The target was a PDZ domain-containing protein from Alphaproteobacteria.

Target sequence: MAAVGGGILLLHTGPPKTPPAPPRDRLGILSAPPEASARAGGVLISKVRRGGPASSAGLMTGDVVVEFAGERTQRREDLLRVIAATPPGSFVPISYRRRDETLLTVMRLP

Starting nanobody, numbered sequentially along the chain: QVQLVETGGGLVQPGGSLRLSCTASGFTVSDYYMTWYRQAPGKQRELVAVIHRNSDKTNYTDSVRGRFTISRDNTKNMVYLQMNSLKPEDTAVYYCNVYKRTSWGQGTQVTVSS

All structures and outcomes below are model-based predictions, and none has been checked by experiment.

## Mutant 1: Y99R

In the starting nanobody, which was the first baseline, Y99 of CDR3 rested against the target's A69, V92 and P93. The Y99R mutation was predicted to compromise affinity severely, and no reliable pose was found. A flexible, charged arginine was probably a poor substitute for an aromatic ring on this nonpolar patch.

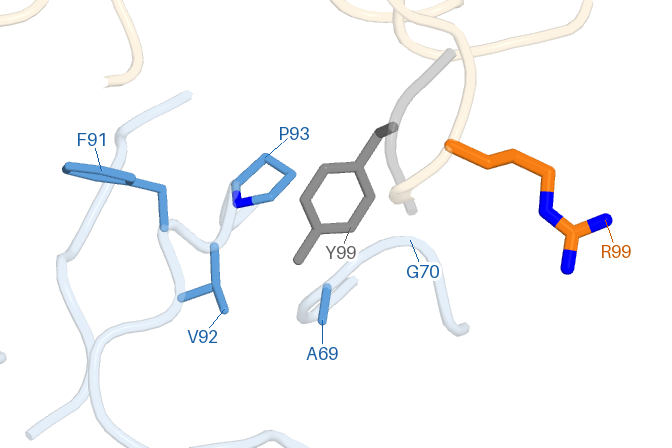
Y99R overlaid on the baseline's pose near target A69, V92 and P93, with the old side chain gray, the new one orange and target residues blue. In every panel, a dashed line is a polar contact in that particular model; the discussion ignores those that don't recur across predictions.

## Mutant 2: T58I

The binder's T58, in CDR2, only grazed target L104. Next to the baseline, the T58I variant was predicted to bind worse. Isoleucine made no more contact than threonine had, but its neighbors changed: binder K57 gave up its salt bridge to target E101 and lay against T102, while binder N59 lost its packing on target L104. The cost therefore seemed to be indirect.

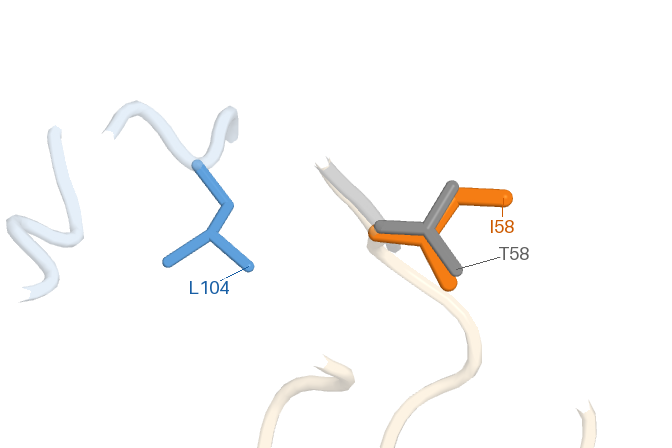
T58I beside target L104.

## Mutant 3: Y33K and K57N

Y33, in the binder's CDR1, hydrogen-bonded to target E67 and lay against E67, G70, P93 and L104. K57, in CDR2, formed a salt bridge with target E101. When the binder was altered by Y33K and K57N, its predicted grip loosened drastically, leaving no dependable pose. Both a well-packed ring and a charge pair had been removed, and their effects could not be separated.

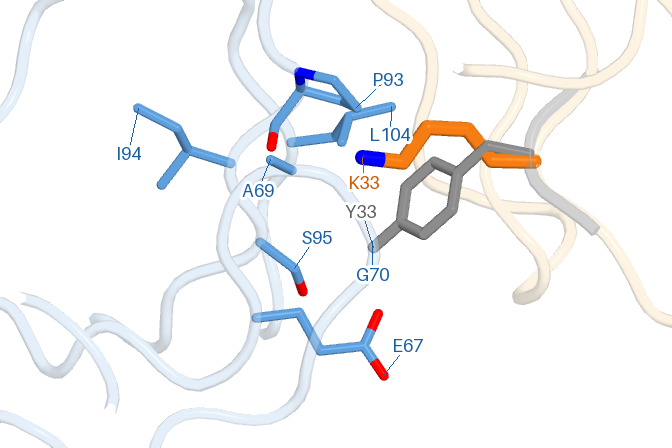
Y33K overlaid on the baseline's pose among target E67, G70, P93 and L104.

## Mutant 4: K57Y

K57Y changed only the binder lysine that paired with target E101. This form performed far worse than the baseline in the predictions, and could not be placed on the target with confidence. Tyrosine could not supply the positive charge, and its bulk may also have been hard to accommodate there.

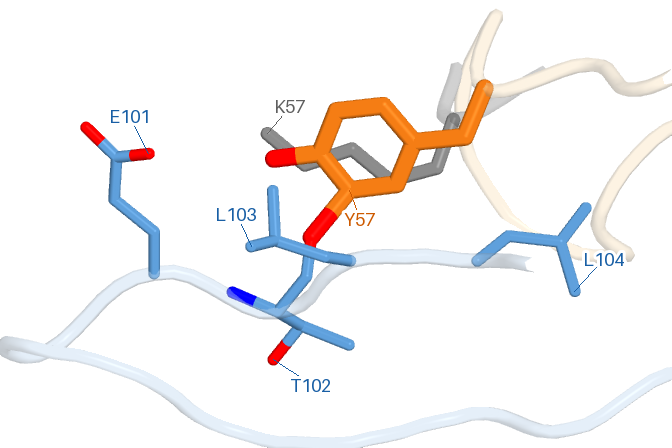
K57Y near target E101, T102, L103 and L104.

## Mutant 5: N59H

The binder's N59, in CDR2, hydrogen-bonded to the backbone of target L104 and sat against L104 and T105. N59H seemed to help predicted binding, and became the baseline. Histidine lacked the hydrogen bond but covered target L104, T105 and V106, while binder H52 stopped packing on L104. Broader coverage of this strand by a flat ring apparently outweighed those losses.

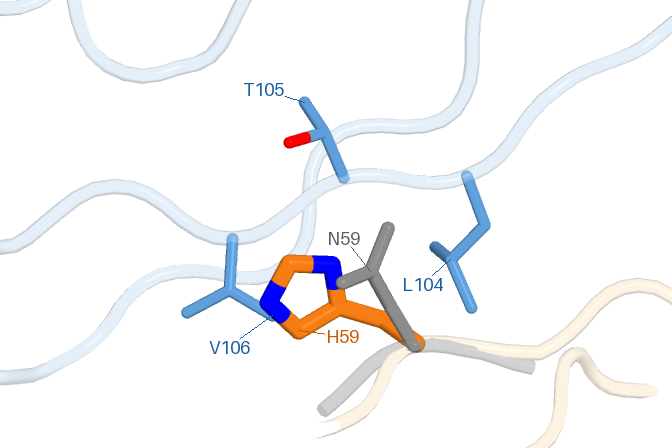
N59H alongside target L104, T105 and V106.

## Mutant 6: Y99F

In the new baseline, binder Y99 lay on target A69 and P93 and hydrogen-bonded to the backbone of F91. With Y99F in place, the binder appeared to underperform the baseline in the model. Phenylalanine kept the packing and added target V92, but had no hydroxyl to offer the backbone. Together with Y99R, this suggested that the site favored both the ring and its polar tip.

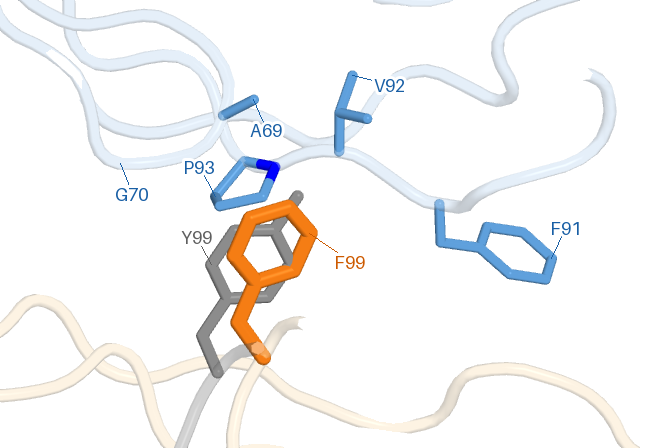
Y99F near target A69, F91, V92 and P93.

## Mutant 7: H52A

By this point the binder's H52, in CDR2, merely brushed target E67, S95 and L104. The H52A mutation boosted predicted affinity and was carried forward. Alanine settled against target L104, and binder Y33 gained a hydrogen bond to target S95. Removing a bulky side chain that made little contact may have given the tyrosine room to seat more fully.

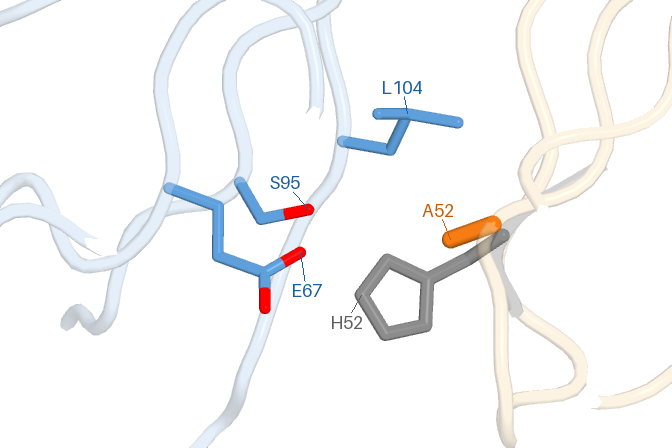
H52A near target E67, S95 and L104.

## Mutant 8: S55T

S55, in the binder's CDR2, had no lasting contact with the target. The S55T variant was predicted to bind about as well as the baseline, and was not kept. Threonine did not engage the target either, so its extra methyl group presumably had nothing to rest on.

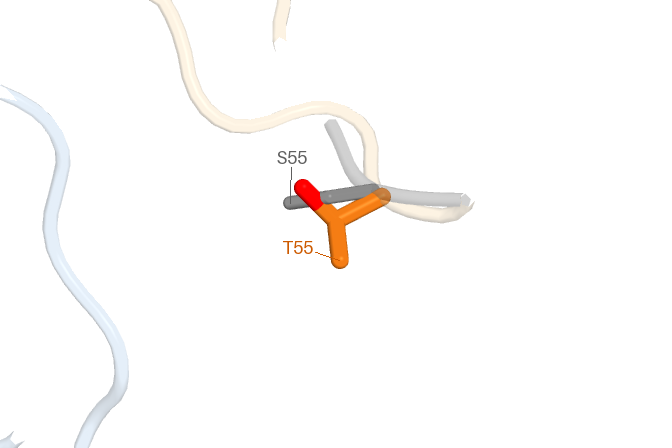
S55T, with no target residue near enough to be drawn.

## Mutant 9: Y33F

Binder Y33 now hydrogen-bonded to both E67 and S95 of the target, while packing against E67, G70, P93 and L104. Altering it by Y33F greatly loosened the modelled grip. The ring still touched target E67, P93 and L104, but the hydrogen bonds and the G70 contact were gone, and binder A52 came off target L104. Since only a hydroxyl had been removed, that group likely anchored this part of the interface.

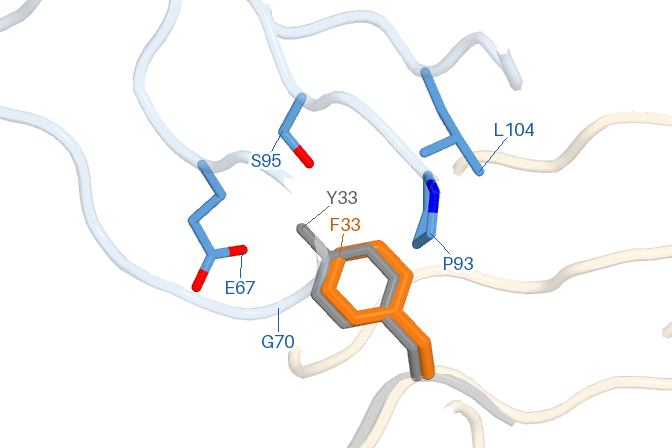
Y33F among target E67, G70, P93, S95 and L104.

## Mutant 10: Y33K and Y99T

This mutant replaced the binder tyrosines that shared target P93: Y33, bonded to target E67 and S95, and Y99, bonded to the backbone of target F91. The Y33K and Y99T form was computed to perform far worse than the baseline, with no trustworthy pose. Neither new residue could offer P93 an aromatic face, a plausible cause, though the loss could not be assigned to either mutation alone.

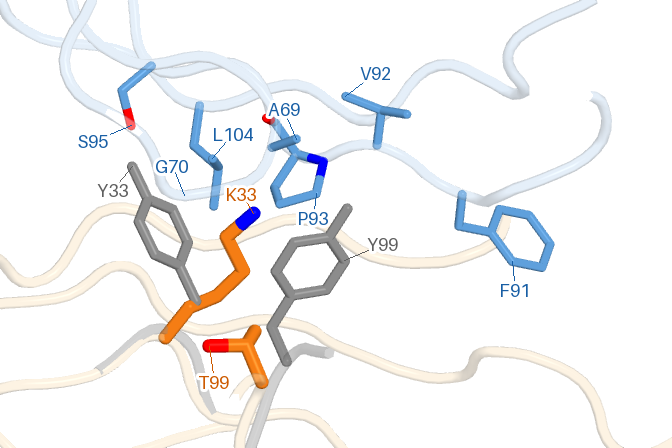
Y33K and Y99T overlaid on the baseline's pose near target A69, F91, P93, S95 and L104.

## Mutant 11: Y33W and K100D

Y33W changed the binder residue bonded to target E67 and S95. K100D changed a CDR3 lysine that lay against target A69, hydrogen-bonded to its backbone and formed a salt bridge with E71. The pair seemed to hurt predicted binding badly, and no convincing pose emerged. Tryptophan was larger and lacked the hydroxyl, while aspartate would have brought a negative charge toward target E71. Either or both could have been responsible.

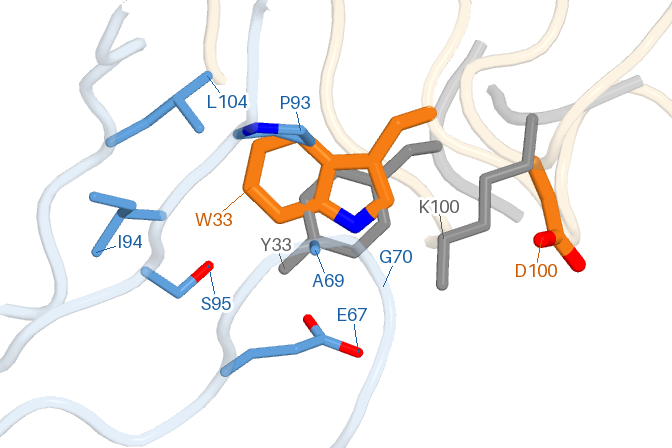
The Y33W and K100D mutant near target E67, A69, G70, P93, S95 and L104.

## Mutant 12: V50T and I51V

In the binder's CDR2, V50 rested on target L104, which I51 only skimmed. With V50T and I51V in place, the binder was predicted to fall short of the baseline. The new residues touched L104 much as before. Farther away, however, binder Y33 lost its packing on target E67, and binder Y99 and K100 lost their hydrogen bonds to the backbones of target F91 and A69, respectively. The pair may have shifted how the binder sat, but neither mutation was tested alone.

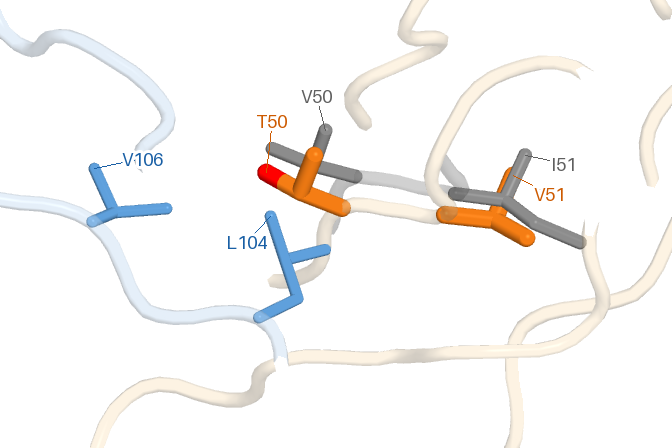
V50T and I51V near target L104 and V106.

## Mutant 13: K100T

K100T replaced just the binder lysine that engaged target A69 and E71. The mutation compromised predicted affinity. Threonine hardly reached A69, and made neither the backbone hydrogen bond nor the salt bridge. This target loop seemed to favor lysine's length and positive charge.

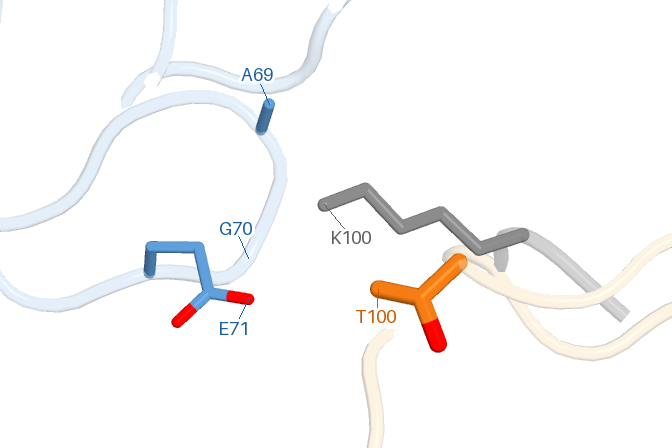
K100T beside target A69, G70 and E71.

## Mutant 14: V50I

V50I enlarged the binder valine that sat on target L104. Next to the baseline, this variant was expected to bind about equally well, and it was not adopted. Isoleucine packed on target P93 instead. Binder Y33 and A52 lost their packing on target L104, and binder Y99 lost its hydrogen bond to target F91. The contacts did not readily explain why these losses cost so little.

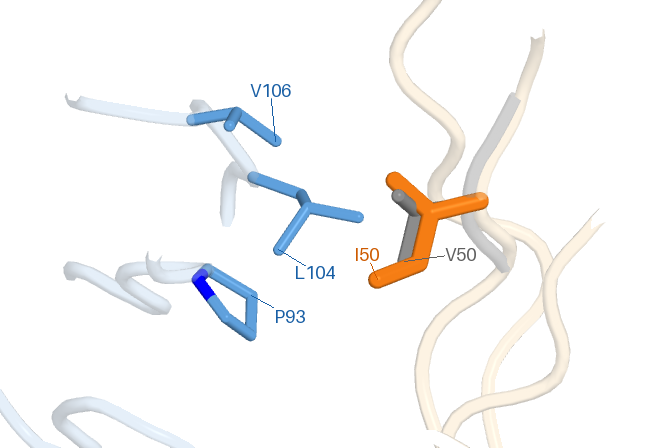
V50I near target P93, L104 and V106.

## Mutant 15: S55T and D56G

Neither S55 nor D56, in the binder's CDR2, made persistent contact with the target. When the binder was altered by S55T and D56G, its predicted grip tightened, and this mutant became the baseline. T55 now lay against target T102, while G56 stayed clear of the target.

Because S55T alone had been neutral, the gain appeared to need D56G, whether by itself or in partnership. Glycine may have let the loop bend enough to bring T55 into contact. Removing a negative charge next to the K57 salt bridge with target E101 may also have helped.

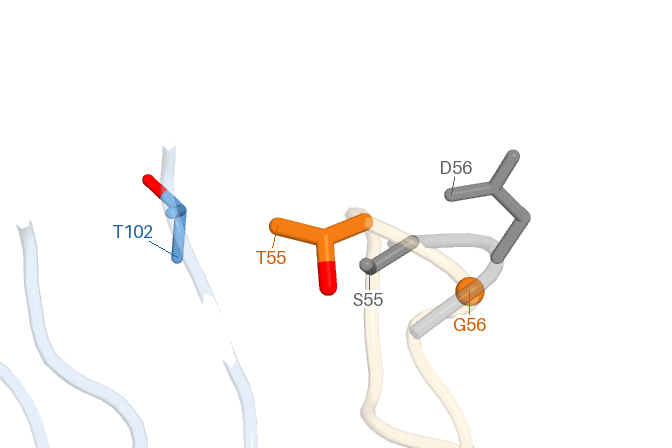
S55T and D56G near target T102, with the preceding binder overlaid on the mutant's pose.

## Mutant 16: Y33N

Binder Y33 still bonded to target E67 and S95 and lay against G70, P93 and L104. The Y33N form performed far worse than the baseline in the model and gave no reliable pose. Asparagine could form hydrogen bonds, but was probably too short to reach the same partners and had no ring for packing.

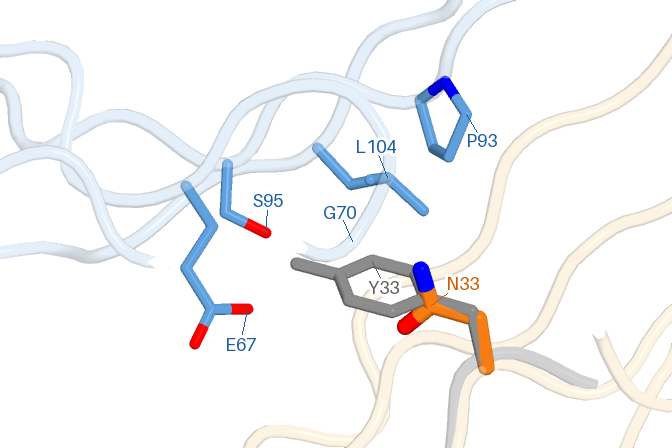
Y33N overlaid on the baseline's pose among target E67, G70, P93, S95 and L104.

## Mutant 17: Y33L

Y33L put an aliphatic side chain in place of the same binder tyrosine, between target E67, S95, P93 and L104. It seemed to hurt predicted binding severely, and the pose was again uncertain. As with phenylalanine, a nonpolar side chain was evidently insufficient without the hydrogen bonds.

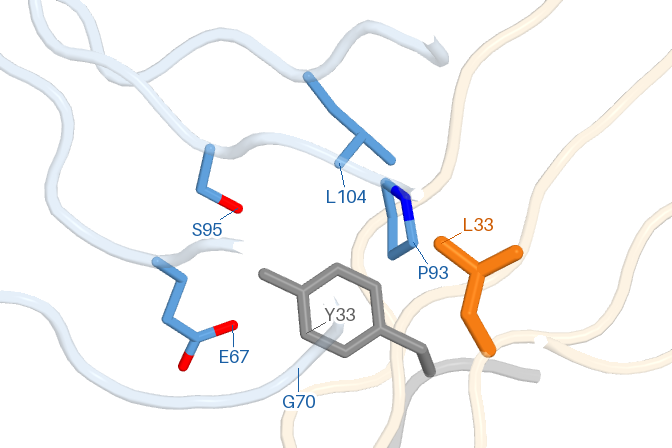
Y33L among target E67, G70, P93, S95 and L104.

## What the predictions favored

The best design was mutant 15, which carried H52A, S55T, D56G and N59H, all in CDR2. It was predicted to bind far better than the starting nanobody, and its interface was modelled with confidence.

Final sequence: QVQLVETGGGLVQPGGSLRLSCTASGFTVSDYYMTWYRQAPGKQRELVAVIARNTGKTHYTDSVRGRFTISRDNTKNMVYLQMNSLKPEDTAVYYCNVYKRTSWGQGTQVTVSS

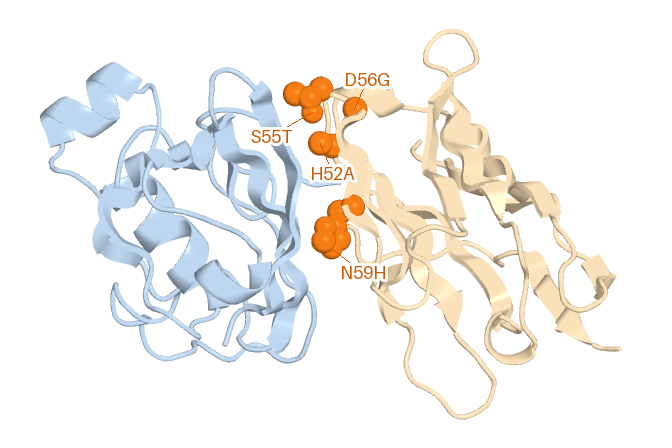
The final complex, with the target pale blue, the binder pale orange and the side chains that differ from the start as orange spheres.

The predictions favored tyrosines at binder positions 33 and 99, both packed on target P93. Y33 bonded to target E67 and S95, and every mutant that replaced it fared much worse. Y99 covered target A69 and bonded to the backbone of F91, and even phenylalanine fell short there.

Positive side chains suited the acidic residues around this patch. Binder K57 paired with target E101, and binder R53, which was never varied, paired with target E67. Lysine was also preferred at binder position 100, where it held target A69, although its salt bridge to E71 was absent from the final model.

Along the target strand from T102 to V106, the predictions favored histidine at binder position 59, a small alanine at 52, valine or isoleucine at 50, and threonine at 55 together with glycine at 56. They argued against removing either tyrosine hydroxyl, replacing K57 or K100 with uncharged residues, introducing T58I, or combining V50T with I51V.